Target, a BolA family transcriptional regulator from Gammaproteobacteria: MLDKNIKKILEDNINEAVVEVTGDGSKYTVKIISDVFTGKSKLARHKIIYSYLNKYIQSGEIHALTIISMTKNEISDYS

Starting antibody Fv: VH: QVQLKQSGPGLVQPSQSLSITCTVSGFSLTDYPVHWVRQSPGKGLEWLGVISRSGRSLYNTPFTSRLSINKDNSKSQVFFKMNSLQSNDTAIYYCARAGFIGTLNLQYWGQGTLVTVSA VL: DILLTQSPVILSVSPGERVSFSCRASQSISSSLHWYQQRTNGSPRLLIKYASTLVDGIPSRFSGSGSGTDFTLSINSVESEDIADYYCQQEGQYPLTFGAGTKLELK

This is the structural model for those sequences.
Amino acid sequence: MLDKNIKKILEDNINEAVVEVTGDGSKYTVKIISDVFTGKSKLARHKIIYSYLNKYIQSGEIHALTIISMTKNEISDYS
Amino acid sequence: QVQLKQSGPGLVQPSQSLSITCTVSGFSLTDYPVHWVRQSPGKGLEWLGVISRSGRSLYNTPFTSRLSINKDNSKSQVFFKMNSLQSNDTAIYYCARAGFIGTLNLQYWGQGTLVTVSA
Amino acid sequence: DILLTQSPVILSVSPGERVSFSCRASQSISSSLHWYQQRTNGSPRLLIKYASTLVDGIPSRFSGSGSGTDFTLSINSVESEDIADYYCQQEGQYPLTFGAGTKLELK
């Protein structure tokens, strides 16, 4: 399934990333937590994530991609 | 695979202390808080508290004076201790983890530890 | 604390029927409500998160709806394996709280 492939690609290529992927087979939401995003703008974070998923985007397998990228410090210590 | 395994059942005499160890696997305690929930005939499912990713604890108000939650990240163990138990503390005690970082929907649960406080 | 009121206490249905479980919050929690199943001698099992999102691996006969204070869990065709207690839980504020549960039984 493409959602599991997206998860694996991002976790393999982004250091210490924790990834959740949801989607309907064409439109996907990626939630990703990694401290590699520290100090990076949303645009810079999205470019990094897009670079690993480019072949699926160009092939049309991913029709729309929503990215929610965070560092651990951007999340409550209790959650 | 994410797993939470709890120490076994307990018989506790009134006014004594309860200790439960939750041993986790498939994730790091530095990435996810661990919650404690009990289930009793009188009050049903009741959230007791949580130990945070950095090791701070937050307790439900009725338990703040007698509950202590600690952990050892290197051993993947969470330690639950509650003092001054009474008969209405008889319950199944669970450790639980959220499904994803930053959420509080408890997807992964230990098997539960039945604790009976003798009259 | 946010009180979650579940109704009814018991639902008795025949296999294949549609059933709905109600959960009402004492104040608005937006969509921060989750649903659990608990079979006899089992730990709680997360079914629905954030009012309507089906958890991976949960059968599609389960669905959830609602926001604010009024929430519904539905099973569109009850199967015998669905016999269990069902609980709602809020994450709108600490402390986390649960409803008292609804028991689903077969006629």

H: and L: mark the binder's heavy and light chains, each numbered sequentially, and target residues have no prefix. The site combines a strand surface (V18 to E20, K31, I33) with the target's C-terminal tail (I75 to S79). Initially, CDR-H3 lies against the strands and the tail's end, CDR-H2 holds D77 and Y78, and L:K49 pairs with E20.

All structures and binding effects here are computed and would need confirming by experiment. Each variant is built on and compared with the template, the best design so far.

## Variant 1

Q: Is H:F100->R + H:I101->V + H:T103->N a better binder than the template?

A: No, it is predicted to be far poorer. In CDR-H3, H:F100 covers V18, V19, E20, K31 and I33, while H:I101 meets V18, I33 and I75. Arginine finds no steady contact, valine only grazes S79, and position 103 stays marginal. The pose shifts, plausibly because the hydrophobic anchor is gone.

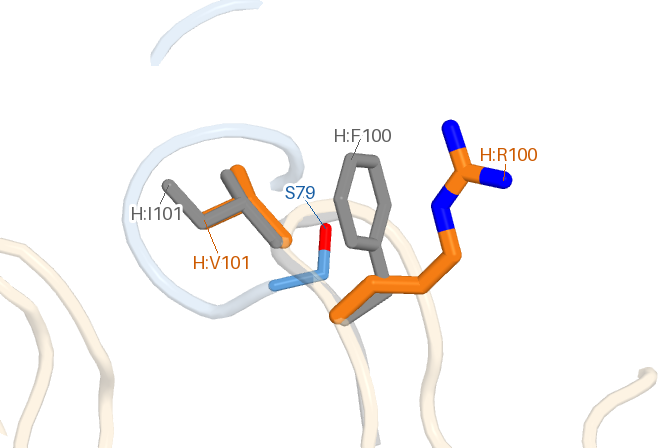
H:F100->R and H:I101->V near S79, with old side chains gray, new ones orange and target residues blue. In every panel, a dashed line is a polar contact in that particular model; only those that persist from model to model count as bonds in the text.

## Variant 2

Q: What is the binding outcome of H:S52->N + H:F100->P + H:I101->L?

A: Severely impaired binding is predicted, with no reliable pose. H:S52 hydrogen-bonds to D77 in the template, where asparagine may be too large. Proline lacks the broad ring of H:F100 and constrains the loop, while leucine reshapes the neighboring contact.

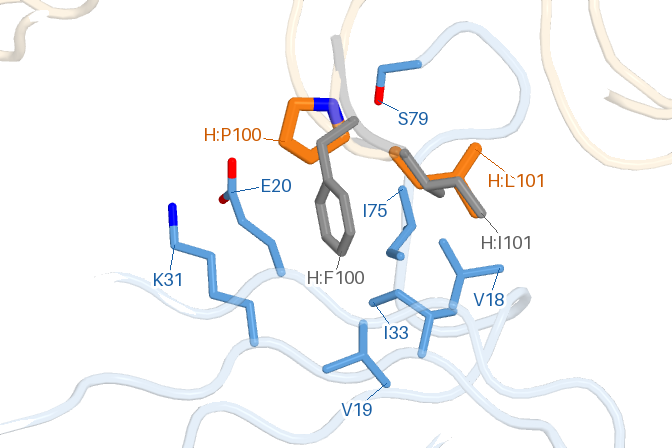
H:F100->P and H:I101->L beside V18, E20, I33 and I75.

## Variant 3

Q: In which direction does H:R53->Y + H:I101->A + H:T103->I push binding?

A: Sharply downward, in the prediction, and the complex cannot be placed confidently. H:R53 hydrogen-bonds to the backbone of K72, I75 and S76, a network tyrosine is unlikely to reproduce. Alanine also strips hydrophobic surface from position 101, whereas H:T103 has little contact to lose.

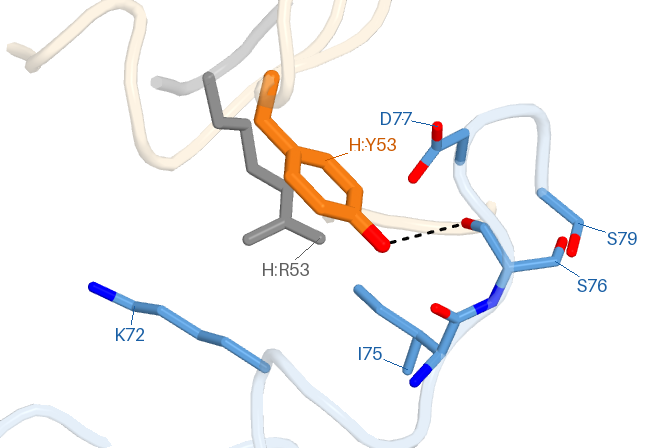
H:R53->Y beside K72, I75, S76 and D77.

## Variant 4

Q: What does H:S57->G + H:G102->Q do to target engagement?

A: It probably weakens it. Glutamine keeps glycine's backbone bond to S79, adds hydrogen bonds to S76 and S79, and rests against M70. Position 57 only brushes Y78 either way. Elsewhere some contacts form, but H:V50 loses Y78, H:R53 loses K72 and H:F100 loses K31. Glycine may loosen CDR-H2, though the two edits are not separated.

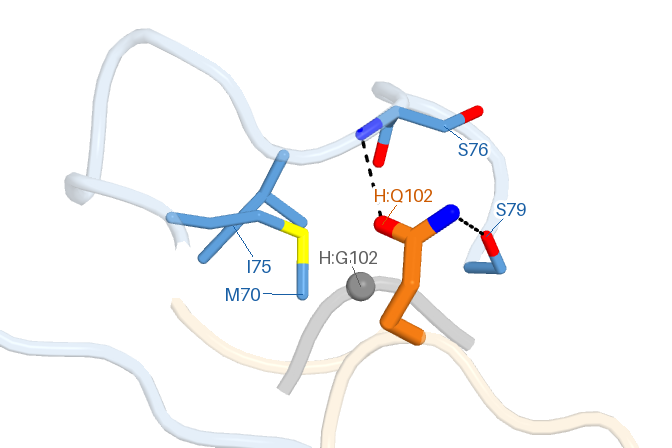
H:G102->Q among M70, I75, S76 and S79.

## Variant 5

Q: Before I order H:S54->N + H:F100->Y, does it bind better or worse than the template?

A: Much worse, by prediction, with no dependable pose. H:S54 holds D77 through both backbone and side chain, a geometry asparagine may spoil. Tyrosine keeps the ring at position 100 but adds a hydroxyl that may not fit against the strands. Either could be responsible.

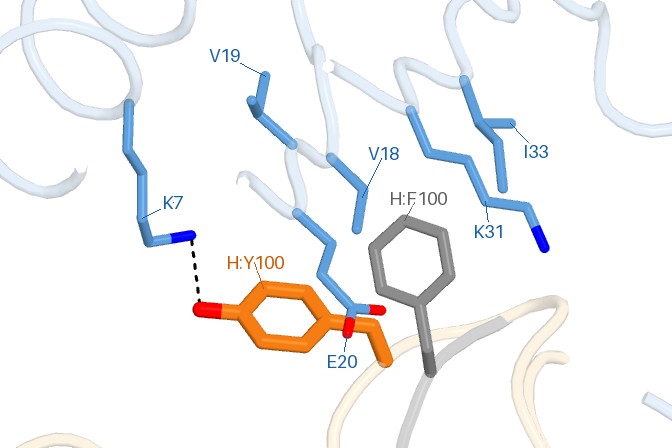
H:F100->Y beside V18, V19, E20, K31 and I33.

## Variant 6

Q: Is H:R56->K + H:I101->R better, worse or equivalent?

A: It is a far worse binder in the model, which finds no convincing pose. Lysine retains the charge with which H:R56 pairs with D77. Arginine at 101 looks more disruptive, since it brings charge to the hydrophobic patch of V18, I33 and I75.

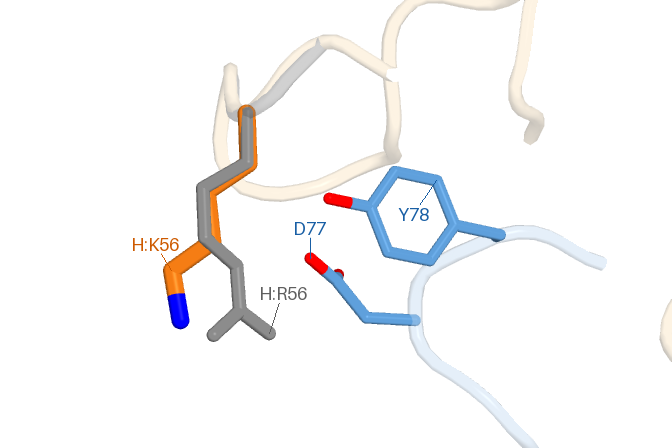
H:R56->K beside D77 and Y78.

## Variant 7

Q: Does H:I101->W + H:G102->Q make a better binder than the template?

A: Yes, it is predicted to, and it becomes the template. Tryptophan lays a broad hydrophobic face on I33 and I75, though the V18 contact lapses. Glutamine again reaches M70, S76 and S79, and its backbone now also bonds to K31. L:Y50 gains T22, while H:D31 and H:R53 let go of K72. Since the same glutamine appears in variant 4, its value may depend on the accompanying edit.

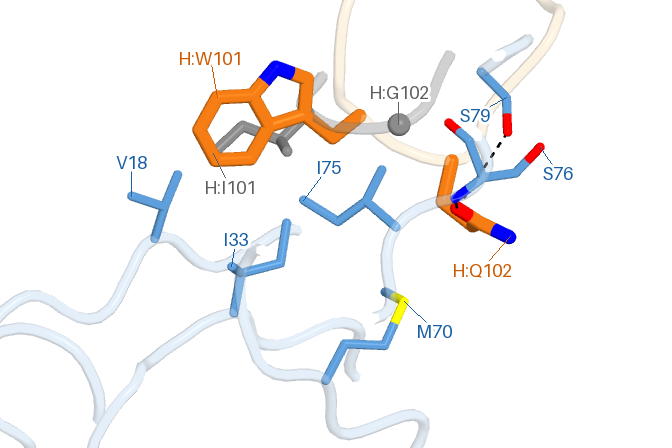
H:I101->W and H:G102->Q among I33, M70, I75, S76 and S79.

## Variant 8

Q: How would you characterise binding after H:S54->G + H:S57->F?

A: As greatly impaired in the prediction, which settles on no clear pose. Glycine removes the hydroxyl that H:S54 offers D77, and phenylalanine adds bulk where H:S57 only skims Y78. Either might disturb how CDR-H2 cradles the tail.

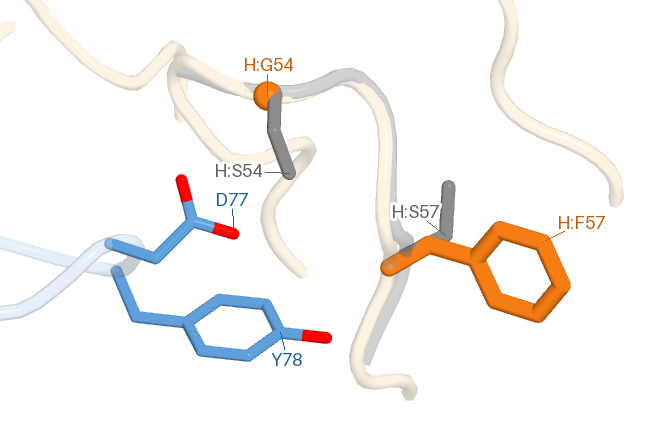
H:S54->G and H:S57->F near D77 and Y78.

## Variant 9

Q: Which way does H:R56->H + H:L58->Y move binding?

A: Steeply downward, as modelled, and the pose is uncertain. Histidine is shorter than H:R56 and mostly neutral, so it is unlikely to keep the D77 salt bridge. H:L58 sits against Y78, which a bulkier tyrosine may crowd.

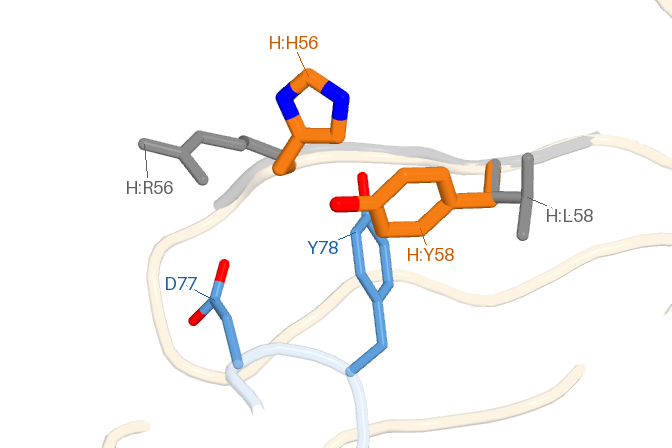
H:R56->H and H:L58->Y beside D77 and Y78.

## Variant 10

Q: What follows for target engagement from H:R53->K + L:T53->I?

A: Probably much weaker engagement, with no trustworthy pose. Lysine keeps the charge of H:R53 but lacks the branched guanidinium suited to bonding with the backbone of both I75 and S76. In CDR-L2, L:T53 touches T22 and bonds to the G23 backbone, and isoleucine has no hydroxyl to offer there.

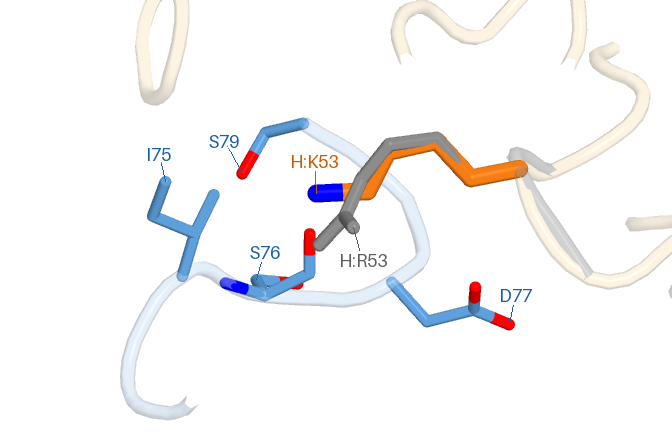
H:R53->K beside I75, S76 and D77.

## Variant 11

Q: If I order H:P33->A + H:R53->K, should I expect better or worse binding?

A: Expect far worse, and the modelled placement is unreliable. Alanine removes the CDR-H1 proline ring that rests on Y78 and S79. A second poor result with lysine at H:53 suggests that charge alone is insufficient there, although that edit is never isolated.

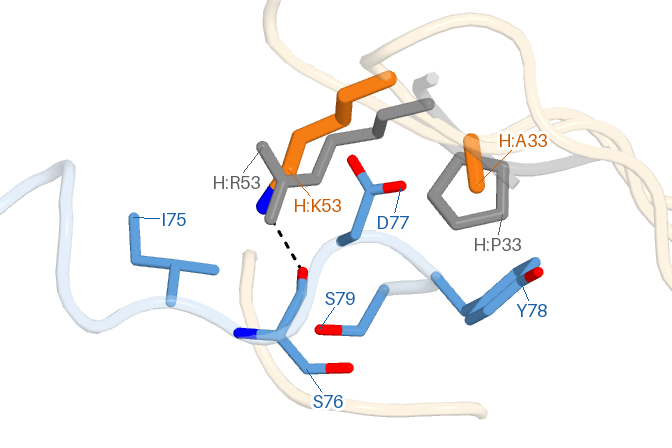
H:P33->A and H:R53->K along the tail from I75 to S79.

## Variant 12

Q: How does H:R56->S + H:L104->N rate: better, worse or equivalent?

A: About equivalent in predicted binding, so the template stays. Serine gives up the D77 salt bridge, while the neighboring H:S57 backbone gains a hydrogen bond to Y78, perhaps compensating. Position 104 only brushes Y78 and S79 with either side chain.

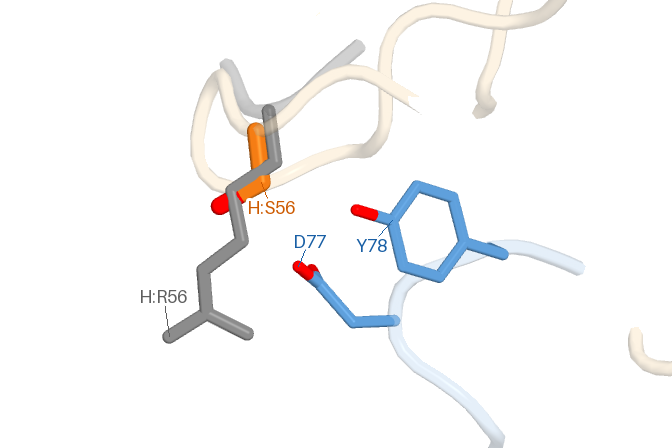
H:R56->S near D77 and Y78.

## Variant 13

Q: Is L:Y50->D + L:S52->Y a better binder than the template?

A: No, it is computed to be much poorer. L:Y50 leans on T22 and hydrogen-bonds to K31, whereas aspartate loses both and sits near E20, where like charges should repel. L:S52 bonds to the G23 backbone and touches D24, but tyrosine finds no lasting contact. H:Q102 also loses its bond to K31.

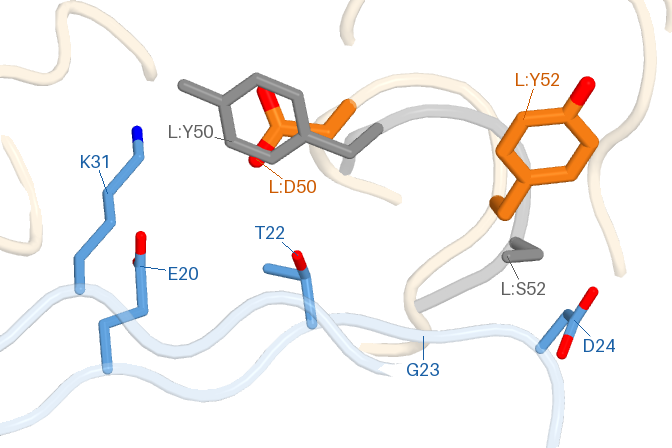
L:Y50->D and L:S52->Y near E20, T22, G23, D24 and K31.

## Variant 14

Q: What binding outcome does H:S54->V + H:F100->H give?

A: Heavily impaired binding is predicted, without a well-defined pose. Valine cannot supply serine's side-chain bond to D77. Histidine is smaller and more polar than phenylalanine, and likely suits V18 and I33 less well.

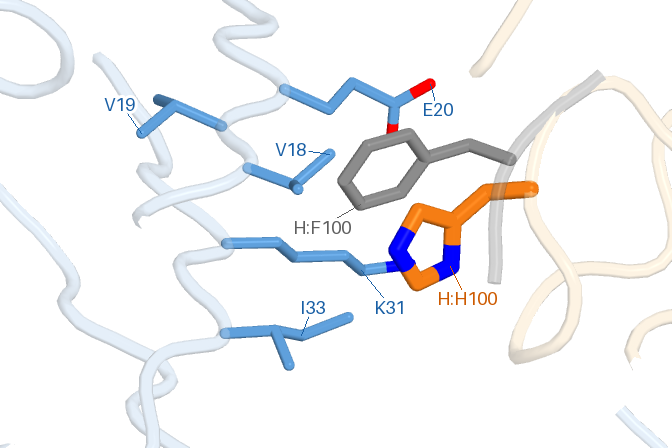
H:F100->H beside V18, V19, E20, K31 and I33.

## Variant 15

Q: In which direction does H:R56->S + H:T103->S take binding?

A: Upward, in the prediction, and this becomes the template. H:S56 again gives up the D77 salt bridge as H:S57 bonds to Y78. Where H:T103 simply rests against K31, serine hydrogen-bonds to it, and H:F100 regains its K31 contact. Comparison with variant 12 points toward H:T103->S, perhaps because dropping a methyl group lets the hydroxyl approach the lysine.

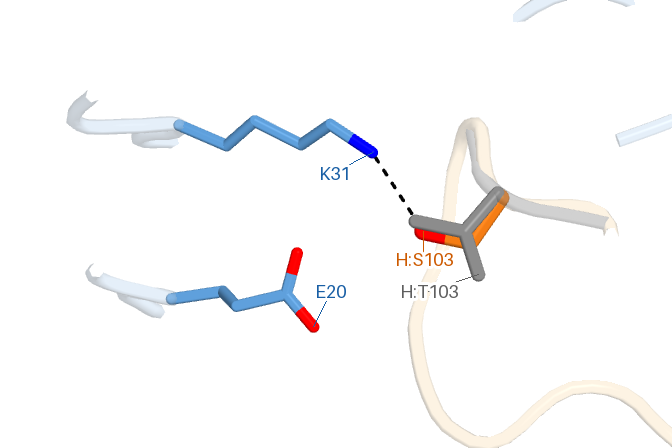
H:T103->S near E20 and K31.

## Variant 16

Q: What is the consequence of H:D31->S + H:Y32->H + H:L104->N for engagement?

A: Probably stronger engagement, and all three edits enter the template. CDR-H1 positions 31 and 32 have no steady target contact before or after, and 104 remains peripheral. H:S56 settles against Y78, while L:D56 loses a salt bridge to K4. These contacts do not clearly explain the gain.

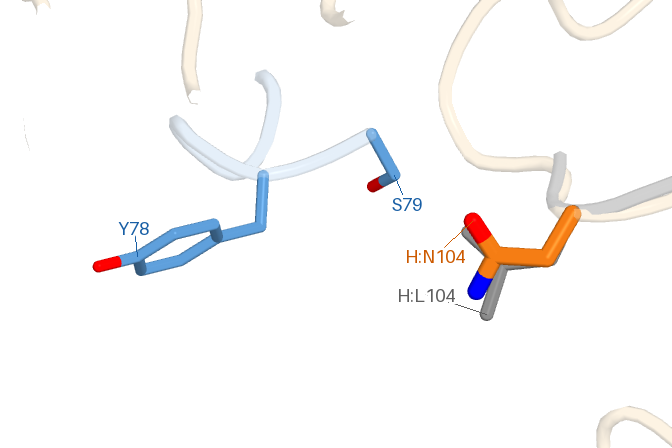
H:L104->N near Y78 and S79.

## Variant 17

Q: I am considering ordering H:Q102->G + L:T53->S. Does it bind better or worse?

A: Worse, as predicted binding drops. Glycine keeps the backbone bonds to K31 and S79 but loses M70 and S76. L:S53 still touches T22 but no longer bonds to G23, and its neighbors L:Y50 and L:S52 lose contacts with K31 and D24. Both edits remove interactions, so both may contribute.

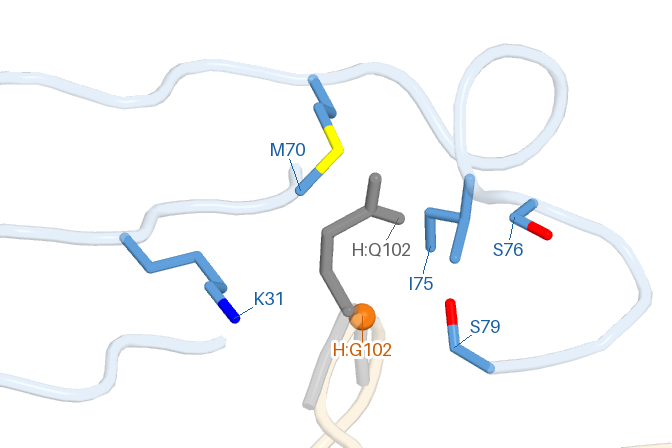
H:Q102->G among K31, M70, S76 and S79.

## Variant 18

Q: Is H:S31->D + H:N104->L better, worse or equivalent?

A: Roughly equivalent by prediction, and the template stays. Position 31 still has no steady contact, and 104 still only grazes Y78 and S79. Undoing two of variant 16's edits costs little, which suggests that H:Y32->H supplies that gain, presumably indirectly.

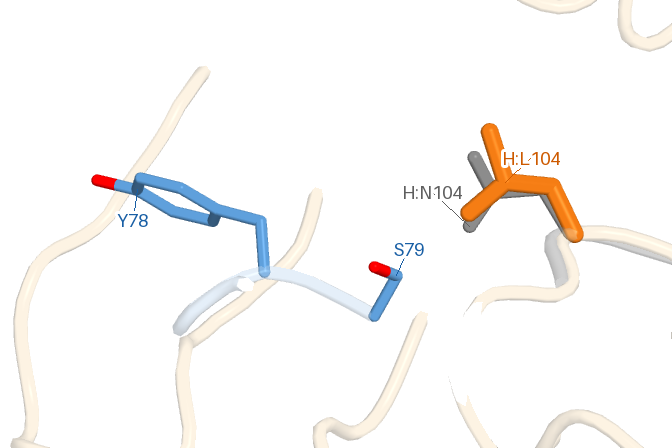
H:N104->L near Y78 and S79.

## The resulting design

The best design is variant 16, which has a confidently modelled interface and is predicted to bind far better than the start. It carries H:D31->S + H:Y32->H + H:R56->S + H:I101->W + H:G102->Q + H:T103->S + H:L104->N.

Its sequence: VH: QVQLKQSGPGLVQPSQSLSITCTVSGFSLTSHPVHWVRQSPGKGLEWLGVISRSGSSLYNTPFTSRLSINKDNSKSQVFFKMNSLQSNDTAIYYCARAGFWQSNNLQYWGQGTLVTVSA VL: DILLTQSPVILSVSPGERVSFSCRASQSISSSLHWYQQRTNGSPRLLIKYASTLVDGIPSRFSGSGSGTDFTLSINSVESEDIADYYCQQEGQYPLTFGAGTKLELK

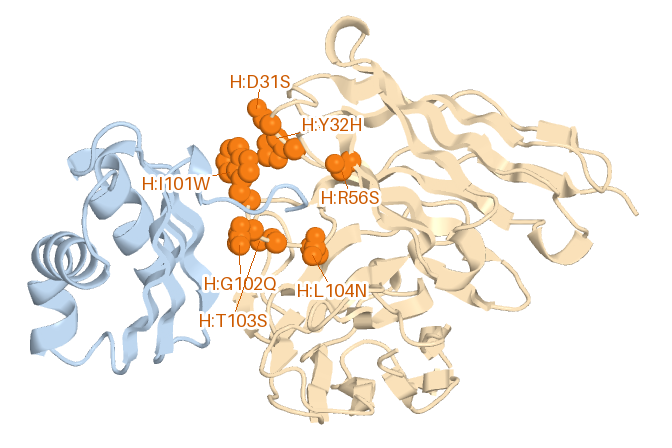
The final complex, with the target pale blue, the binder pale orange and side chains that differ from the start as orange spheres.

## What this target wants

On the strands, the predictions favor large hydrophobic rings, with H:F100 and H:W101 covering V18, I33 and nearby I75. Beside them they favor hydrogen-bonding side chains: H:Q102 reaching S76 and lying against M70, and a small H:S103 meeting K31. The light chain extends this surface, with L:K49 opposite E20, L:Y50 at T22 and K31, and hydroxyl-bearing L:S52 and L:T53 at G23.

Along the tail, they favor H:R53 for the backbone of I75 and S76, small serines at H:52 and H:54 for D77, and compact nonpolar H:P33, H:V50 and H:L58 around Y78. Serine suffices at H:56, and H:31 and H:104 appear tolerant. Histidine is favored at H:32 despite having no steady contact.

Because the edits come in groups, the cautions are inferences. The predictions disfavor charge or lost bulk at H:100 and H:101, replacing H:R53 even with lysine, removing or crowding the serines at D77, and placing an acidic side chain near E20.